# An antibody interface on the helical face of an HPF/RaiA protein

An arginine at the end of a helix, within reach of both antibody chains, is the most distinctive residue of this site. It belongs to the target, an HPF/RaiA family ribosome-associated protein from Christiangramia, and closes a run of basic side chains beside a second, chemically more varied helix. All structures and binding effects described here are predicted from modelled interfaces, and none is measured.

The target sequence, possibly one domain of the protein: MMLNQIHYVKIPESPALSNFTNRKLDLLRRRYDTIQNLHVHFKLENTRHGNAKVCAIECTTPGFRIHASATREYFEHALKTAMNELIKQLEKRNAVLQIV

The starting antibody Fv: VH: EVQLLESGGGLVQPGGSLRLSCAASGFTLSYSNMGWVRQAPGKGLEWVSSIRAYGGRTYYADSVKGRFTISRDNSKNTLYLQMNSLRAEDTAVYYCAKISYDEASLVMDYWGQGTLVTVSS VL: DIQMTQSPSSLSASVGDRVTITCRASQYIDDYLNWYQQKPGKAPKLLIYSADYLESGVPSRFSGSGSGTDFTLTISSLQPEDFATYYCQQSDSDLRTFGQGTKVEIK

Folding the sequences together gives this model.
């Protein structure tokens, strides 16, 4: 069973953010059929300019694991930014495997 | 400052071949998904082919599958479309397009000006 | 393949009119729907991506809406430079199919 897991680190759960996140993760699975597990963490981090919203994504595939994260003023933007990096890494790694 | 410039179009007889080129500047072509879109005279846009970043998977419309091949040369920052077994219905302006990762949109944000392919006896 | 159906195929309108163009996908595409404008002899130009995000430099009279399968492009007050053909396109899959287009003509 391939699962999406969404973790809210020391912050309240948000059904709206969870629904948004699952819709965006569904795109990743449709485009990259090698994805086994997706773990998403939402947290706040203190910065010199106040609290910032962090999204971290752990993606497992056969043979490798990718971590991508981003920090923005809104969790939804942080998620999309982390997804941009995850997509780039997935395509880079998939191209290397095709060489073998 | 992203620019795409298509070339290689022309007049060809049915059954012939052409190779289209798309020279890219302002970005590294191999780091982007890229695509070809065509438009027959007086008709709408038709997606033709795409290639994922880093020499990844290729995709083709059913109408061109087996006859057209998308490829790229990273040392020349150039995308290609090899068109074989050309038919009258392949007559069109062919556009090269860059695909954006921004906001996870995967949208065709930059287009070339097109190159005309005419297939006629 | 995901089929995209636009309506209407053409329309006639006057400067200042509100124009609405619709696009329907044959299957669920979330918000991965883009709108392009094309003028005769020119390459298509991106207007709206992800259903309702306005591309930089596009006037605020353009707006997009919809999610799932049904999408709308609206021009709130048509200007002379807006007479063109408009295309929707899905980017949910690598097979990035277009609608057939809607020609907006001067009345």
């Amino acid at each position: 069973m391939m699962l999406n897991q969404i973790h809210y680190v020391k912050i309240p759960e948000s059904p709206a953010l969870s629904n948004f996140t699952n819709r965006k993760l569904d795109l990743l699975r449709r485009r990259y059929d090698t994805i086994q597990n997706l773990h998403v963490h939402f947290k706040l981090e203190n910065t010199r300019h106040g609290n910032a919203k962090v999204c971290a994504i752990e993606c497992t595939t056969p043979g490798f694991r990718i971590h991508a994260s981003a920090t923005r003023e809104y969790f939804e933007h942080a998620l999309k930014t982390a997804m941009n990096e995850l997509i780039k890494q997935l395509e880079k790694r998939n191209a290397v495997l095709q060489i073998v | 400052e992203v620019q795409l410039l298509e070339s290689g179009g022309g007049l060809v007889q049915p059954g012939g071949s052409l190779r289209l080129s798309c020279a890219a500047s302002g970005f590294t072509l191999s780091y982007s998904n890229m695509g070809w879109v065509r438009q027959a005279p007086g008709k709408g846009l038709e997606w033709v082919s795409s290639i994922r970043a880093y020499g990844g998977r290729t995709y083709y419309a059913d109408s061109v599958k087996g006859r057209f091949t998308i490829s790229r040369d990273n040392s020349k920052n150039t995308l290609y479309l090899q068109m074989n077994s050309l038919r009258a219905e392949d007559t069109a302006v062919y556009y090269c397009a860059k695909i954006s990762y921004d906001e996870a949109s995967l949208v065709m944000d930059y287009w070339g000006q097109g190159t005309l392919v005419t297939v006629s006896s | 393949d995901i089929q995209m159906t636009q309506s209407p195929s053409s329309l006639s309108a006057s400067v200042g009119d509100r124009v609405t163009i619709t696009c329907r996908a044959s299957q669920y595409i979330d918000d991965y729907l883009n709108w392009y404008q094309q003028k005769p002899g020119k390459a298509p130009k991106l207007l709206i991506y992800s259903a309702d995000y306005l591309e930089s430099g596009v006037p605020s009279r353009f707006s997009g809406s919809g999610s799932g399968t049904d999408f709308t492009l609206t021009i709130s007050s048509l200007q002379p430079e807006d007479f063109a053909t408009y295309y929707c396109q899905q980017s949910d899959s690598d097979l990035r199919t277009f609608g057939q287009g809607t020609k907006v003509e001067i009345k």

Binder residues are marked HC for the heavy chain or LC for the light chain, and numbering is sequential along each chain. Each mutant is compared with the parent sequence, meaning the best design up to that point, and its changes are carried forward only if it improves on that parent.

## The loops around target E91 and R31

The pair HC A53E and LC S93R appears strongly detrimental to predicted binding. In the parent, the backbone of HC A53 hydrogen-bonds to target E91, while LC S93 only grazes target R31. The mutant has no reliable placement on the target. Each change brings a like charge toward its neighbour, so repulsion is plausible at either position.

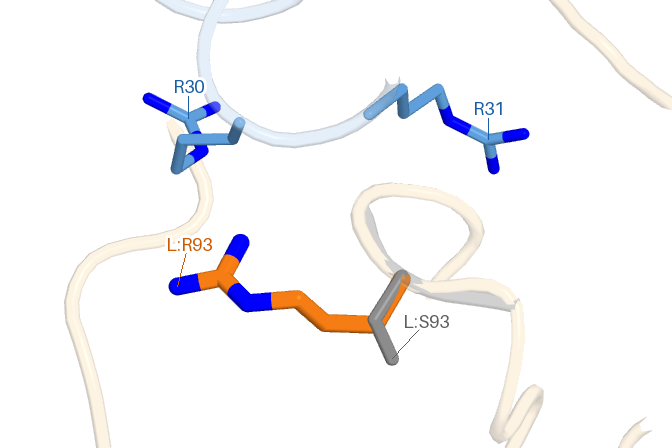
LC S93R overlaid on the parent pose near target R30 and R31, with the old side chain gray, the new one orange and target residues blue. The close-ups each come from a single predicted structure, whose polar contacts are dashed; the discussion ignores those that don't recur across predictions.

The prediction for HC R52T is a large loss of binding. This CDR-H2 arginine hydrogen-bonds to the backbone of target R31 and rests against target Y32 and E91. Threonine is probably too short to span that distance, and no dependable complex emerges.

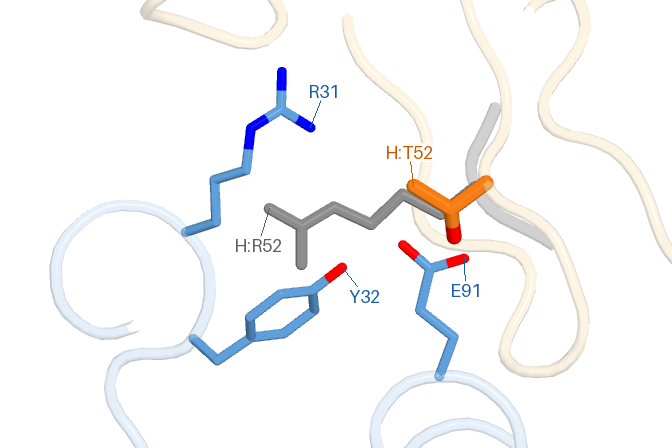
HC R52T overlaid on the parent pose, with target R31, Y32 and E91.

If HC Y101F is made, the parent sequence is expected to remain much the better binder. The CDR-H3 tyrosine lies against target I87, K88 and E91, hydrogen-bonding to E91 through its side chain and to target N84 through its backbone. Phenylalanine keeps the ring yet cannot be placed with confidence, which suggests that the hydroxyl matters.

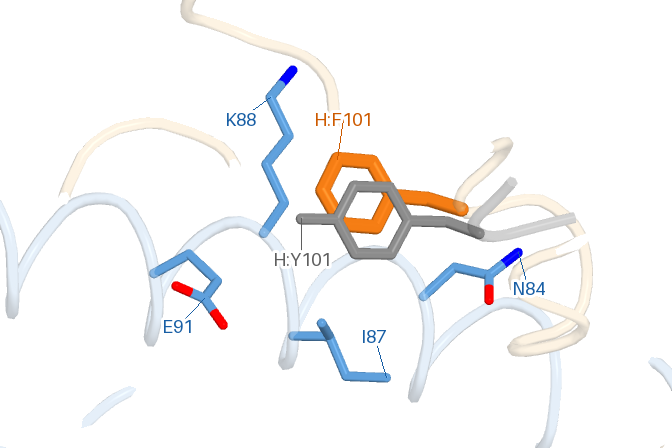
HC Y101F with target N84, I87, K88 and E91.

With HC Y54S and HC R57K, computed affinity worsens sharply. HC Y54 leans on target E91 and K92, whereas HC R57 only skirts target D33 and Q98. Serine gives up aromatic surface, and lysine keeps the charge but loses the guanidinium group. Without a trustworthy structure, the two effects cannot be separated.

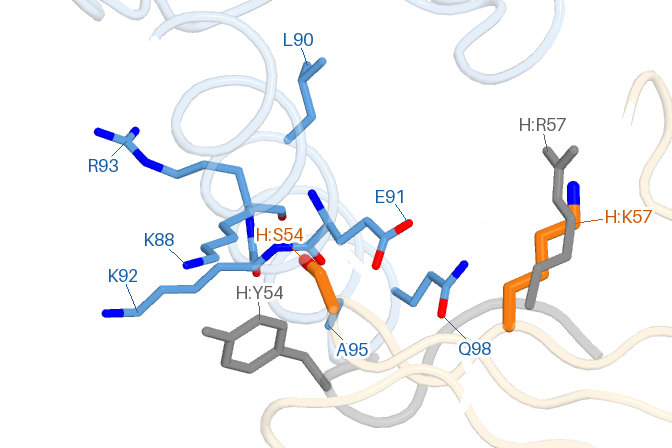
HC Y54S and HC R57K overlaid on the parent pose, near target residues including E91, K92 and Q98.

## The basic helix and the heavy-chain edge

LC D92Y appears beneficial to predicted binding, and this mutant becomes the parent sequence. The CDR-L3 aspartate forms a salt bridge with target R30. Tyrosine replaces it with a hydrogen bond and also lies against target L27 and R30. The likely advantage is that an aromatic ring can cover both a leucine and the aliphatic stem of an arginine while retaining a polar contact. Elsewhere, HC R57, Y101 and E103 gain close contact with target V100, N84 and H77, respectively.

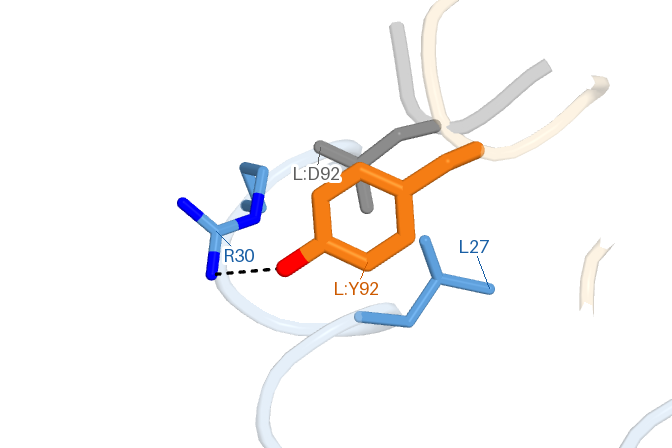
LC D92Y with target L27 and R30.

For HC L106D with LC D31W, the prediction is a large loss of binding. In the parent, HC L106 sits against target R31, and LC D31 forms salt bridges with target K24 and K80. The mutant's placement is unresolved. An aspartate might seem a natural partner for arginine, but partly burying it costs hydration, and tryptophan cannot pair with the lysines as a carboxylate does. Either change could be responsible.

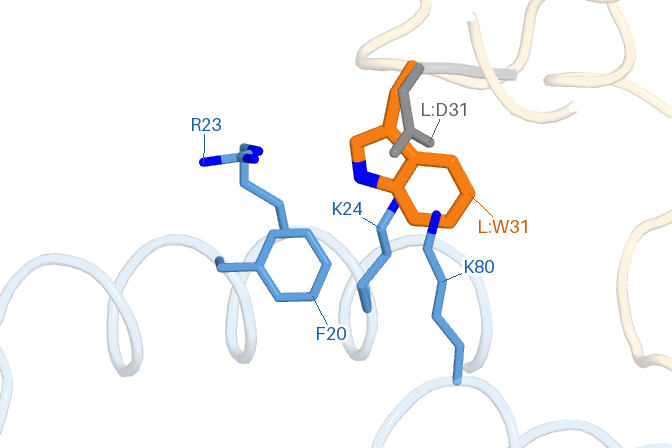
LC D31W overlaid on the parent pose, with target F20, R23, K24 and K80.

If HC Y54S and HC D102Q are made together, the parent sequence is expected to be outperformed, so both are retained. Where the tyrosine leans on target E91 and K92, serine hydrogen-bonds to E91 through both backbone and side chain and meets target N94. HC position 102 only brushes target N84, before and after.

The surrounding contacts also shift. HC Y31 reaches target A95, HC Y101 hydrogen-bonds to target Y32, and HC E103 bonds to the backbone of target T81. Lost are the bond from HC N33 to target E91, the backbone bond from HC Y101 to target N84, and the contact of HC R57 with target V100. A small residue may let CDR-H2 settle differently, but the same serine fares badly alongside HC R57K in the earlier parent, so neither change earns the credit alone.

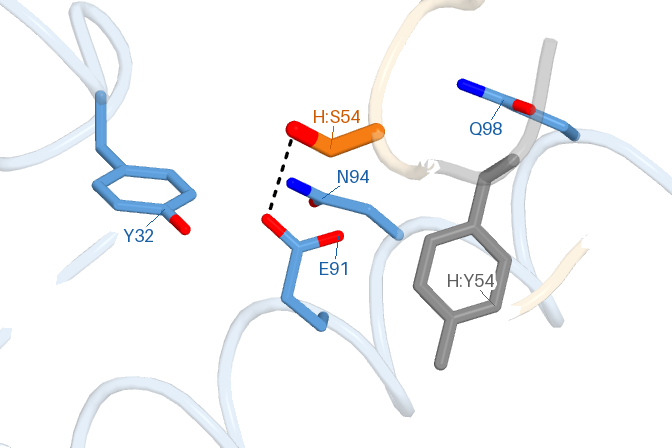
HC Y54S, with the old binder overlaid on the new pose, near target Y32, E91, N94 and Q98.

## CDR-H3 and its neighbouring loops

With HC L106V, computed affinity falls steeply. The leucine has only a glancing contact with target R31 in this parent, which does not explain why the mutant lacks a settled position. A shorter, beta-branched side chain may alter the shape of CDR-H3.

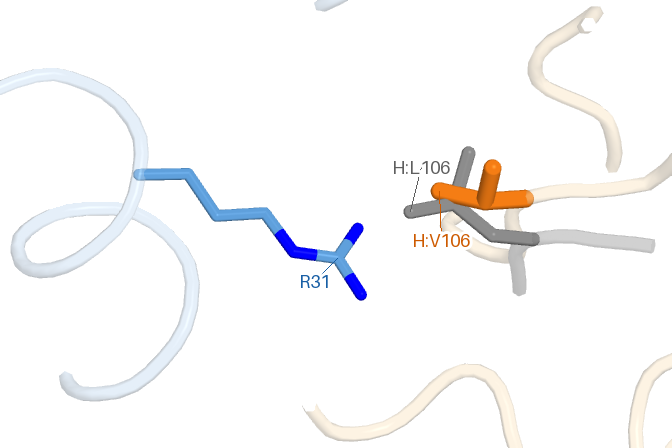
HC L106V beside target R31.

HC S54Y with HC A104P appears highly detrimental to predicted binding. The first change removes the serine that bonds to target E91. The second replaces an alanine that touches target M83 and hydrogen-bonds through its backbone to target N84. Proline lacks an amide hydrogen and restricts the backbone, making it a plausible cause, although no reliable complex is available to distinguish the two.

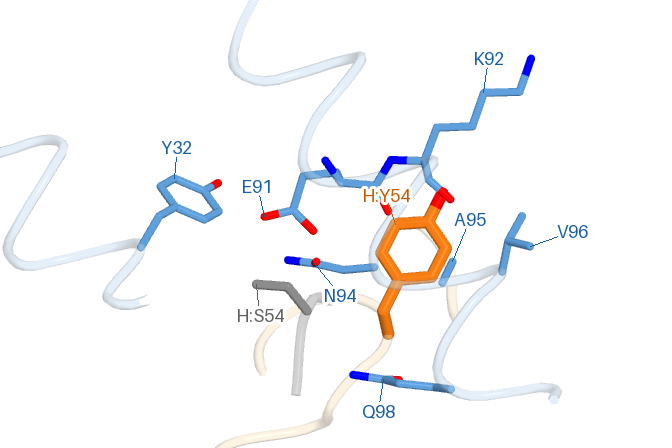
HC S54Y overlaid on the parent pose, near target residues including E91, K92 and N94.

The predicted effect of HC R57I with HC A104M is a large loss of binding. HC R57 scarcely reaches target D33, while HC A104 fits against target M83 and N84. The mutant cannot be positioned with any certainty. Methionine may crowd a space suited to a methyl group, or isoleucine may disturb CDR-H2.

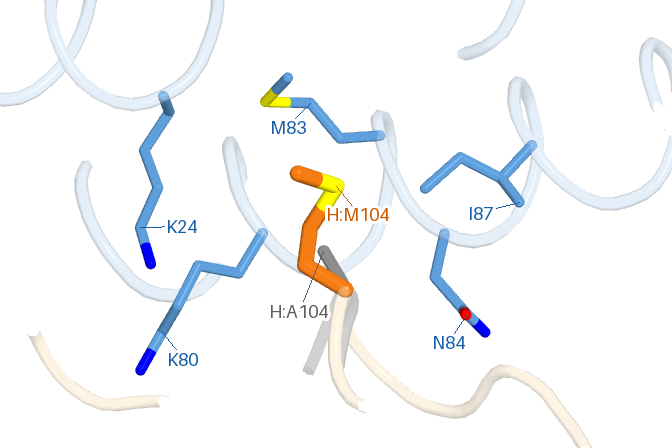
HC A104M with target K24, K80, M83, N84 and I87.

If HC E103H and HC A104Y are introduced, the parent sequence is expected to bind far better than the mutant. HC E103 lies along target T81 and hydrogen-bonds to its side chain and backbone. Histidine is unlikely to reproduce that geometry, and tyrosine needs much more room than alanine beside target M83. Both explanations are inferred from the parent, since the mutant has no clear binding mode.

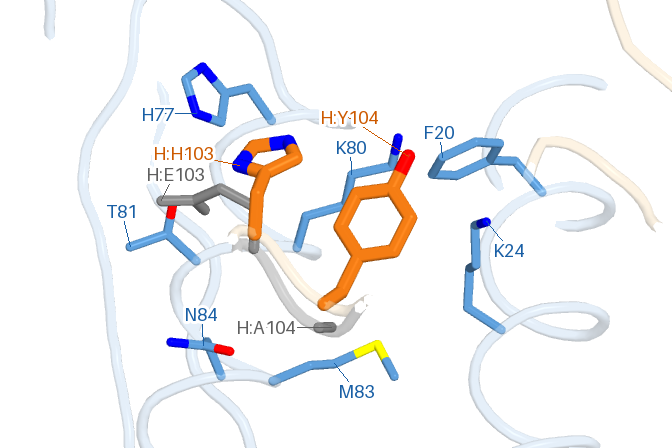
HC E103H and HC A104Y overlaid on the parent pose, near target residues including T81, M83 and N84.

With HC L106F and LC D30N, modelled affinity worsens greatly. LC D30, in CDR-L1, forms salt bridges with target R23 and K24, and asparagine keeps its shape while removing its charge. Phenylalanine adds bulk at the margin of target R31. Either could account for the absence of a credible complex.

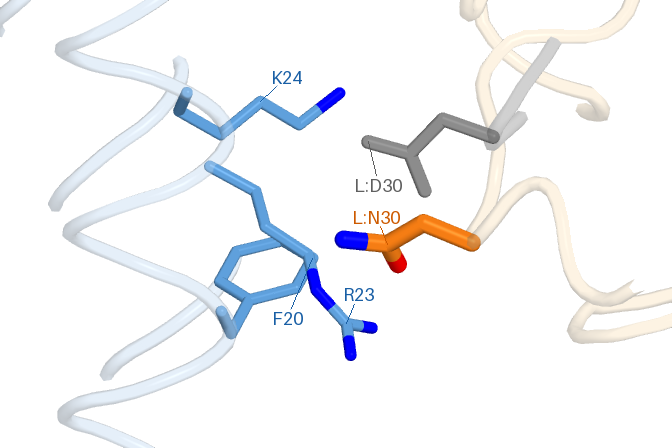
LC D30N with target F20, R23 and K24.

HC G55R with HC Y101F appears severely detrimental to predicted binding. HC G55 is only just in reach of target Q98, and arginine there may restrict the CDR-H2 turn. HC Y101 rests on target I87 and hydrogen-bonds to target Y32, a bond unavailable to phenylalanine. The mutant's own contacts remain uncertain.

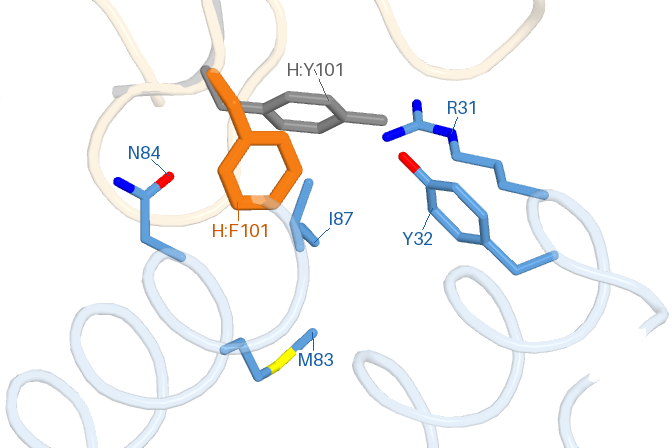
HC Y101F overlaid on the parent pose, with target R31, Y32, M83, N84 and I87.

For HC Y101F alone, the prediction is again a large loss of binding. Removing the hydroxyl that bonds to target Y32 is enough to leave the complex ill defined, so the previous mutant says little about HC G55R. Tyrosine is thus preferred in two parents, although its polar partner differs between them.

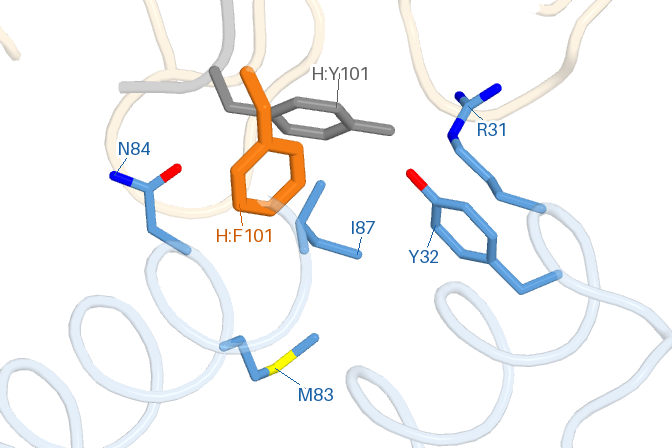
HC Y101F with target R31, Y32, M83, N84 and I87.

## The light-chain loops and their border with CDR-H3

If LC D31E is made, the parent sequence is expected to stay far ahead as a binder. Glutamate preserves the charge that pairs with target K24 and K80, yet yields no convincing placement. Its extra methylene may misalign the carboxylate or disturb CDR-L1, which suggests that charge alone is insufficient here.

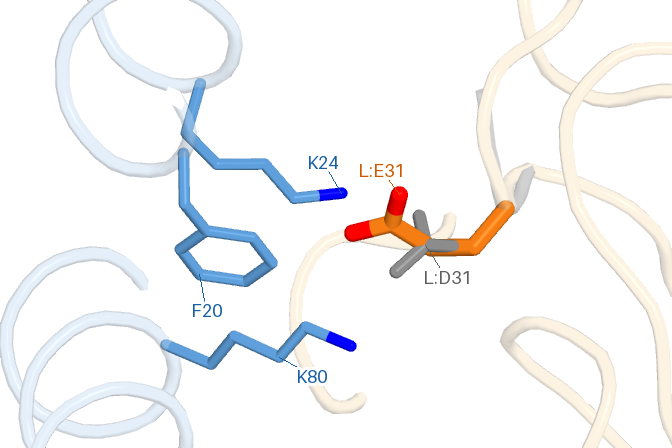
LC D31E overlaid on the parent pose, with target F20, K24 and K80.

With HC A104G and LC S91A, computed affinity drops sharply. Glycine removes the methyl group beside target M83 and may loosen the backbone that bonds to target N84. LC S91 bonds to target R31 through its backbone, which alanine could in principle still do, though the serine hydroxyl may support the loop. The mutant's structure is too uncertain to assign the cause.

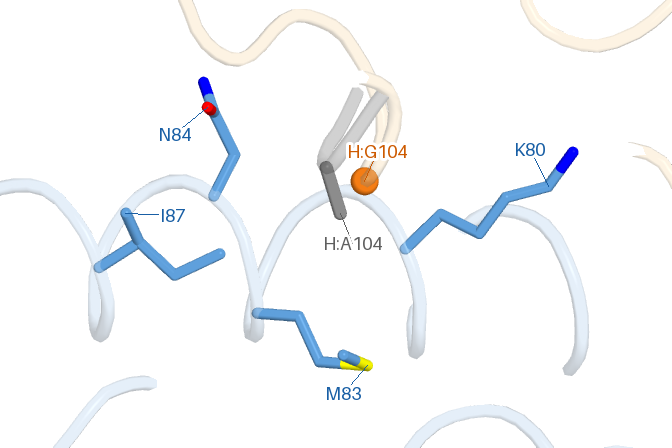
HC A104G with target K80, M83, N84 and I87.

HC E103S with LC Y32E appears strongly detrimental to predicted binding. Serine is probably too short to keep the glutamate's bonds to target T81. LC Y32 hydrogen-bonds to target K24 and covers both K24 and target L27, so a glutamate there offers a complementary charge but sacrifices nonpolar contact. No dependable arrangement results from the pair.

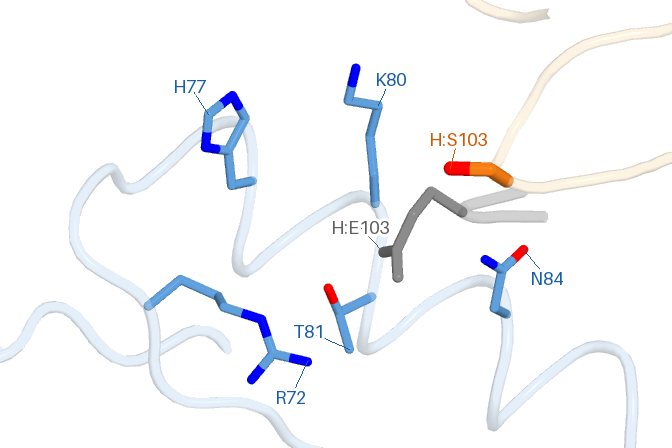
HC E103S with target R72, H77, K80, T81 and N84.

The prediction for LC E55Q with LC R96Y is a large gain in binding, and both changes are kept. Neither position holds a steady target contact before or after, so direct contacts do not explain the result. Elsewhere, LC D94 gains a salt bridge with target R31 and HC S54 gains a hydrogen bond to target N94, while the side-chain bonds from HC Y101 to target Y32 and from LC Y92 to target R30 disappear. In the starting design, LC R96 lies close to the like charge of target R31, so its removal may free R31 to pair with LC D94. A contribution from LC E55Q, in CDR-L2, cannot be excluded.

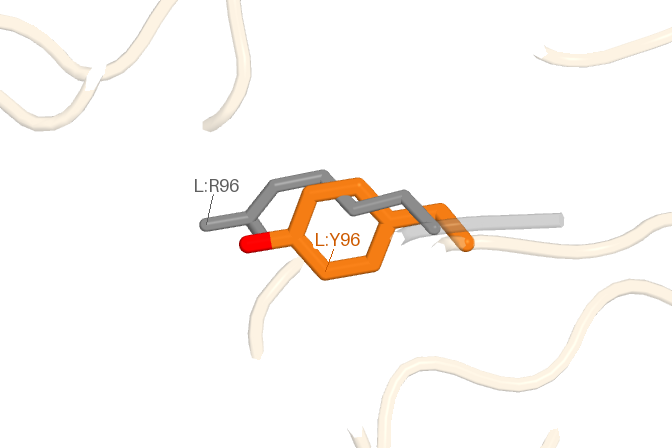
LC R96Y, with no target residue near enough to be drawn.

## The interface as a whole

The best design carries HC Y54S and D102Q together with LC E55Q, D92Y and R96Y. It is predicted to bind far better than the starting Fv, and its interface is modelled with confidence.

Its sequence: VH: EVQLLESGGGLVQPGGSLRLSCAASGFTLSYSNMGWVRQAPGKGLEWVSSIRASGGRTYYADSVKGRFTISRDNSKNTLYLQMNSLRAEDTAVYYCAKISYQEASLVMDYWGQGTLVTVSS VL: DIQMTQSPSSLSASVGDRVTITCRASQYIDDYLNWYQQKPGKAPKLLIYSADYLQSGVPSRFSGSGSGTDFTLTISSLQPEDFATYYCQQSYSDLYTFGQGTKVEIK

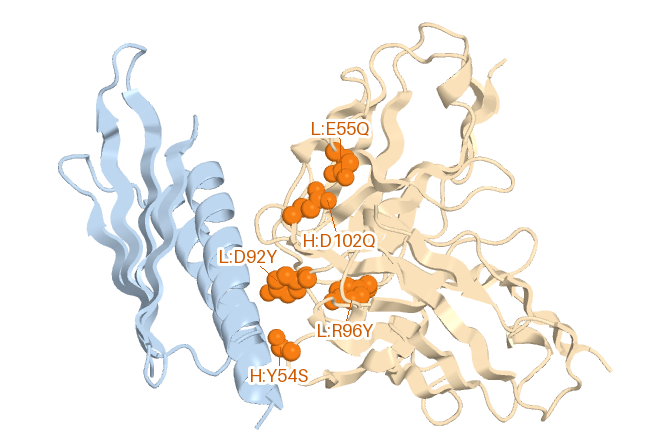
The final complex, with the target pale blue, the binder pale orange and the side chains that differ from the start shown as orange spheres.

Along the basic helix, the predictions favor short acidic side chains interspersed with tyrosines. LC D30 pairs with target R23 and K24, and LC D31 with target K24 and K80. LC Y28 covers target R23, LC Y32 covers target K24 and L27, and LC Y53 extends to target H77 and K80 on the other helix. Tyrosine is also favored over aspartate at LC position 92, the only gain traced to a single change. Target R31 is held by LC D94, the backbones of LC S91 and Y92, the long side chain of HC R52 and the leucine at HC position 106. It seems best served without a positive charge at LC position 96.

Along the second helix, the predictions favor tyrosine at HC position 101 against target I87, even though its hydroxyl has no steady target partner in the final model. They also support glutamate at HC position 103 for target T81, alanine at HC position 104 beside target M83 and N84, and, in the company of HC Q102, serine at HC position 54 for target E91 and N94. These last preferences rest on paired changes and are less certain.

The clearest changes to avoid are shortening HC R52 or HC L106, removing the hydroxyl of HC Y101 and lengthening LC D31. Paired changes also argue against placing like charges beside target R31 or E91, neutralizing the CDR-L1 aspartates and resizing HC A104. On this surface, even a conservative substitution can carry a large predicted cost.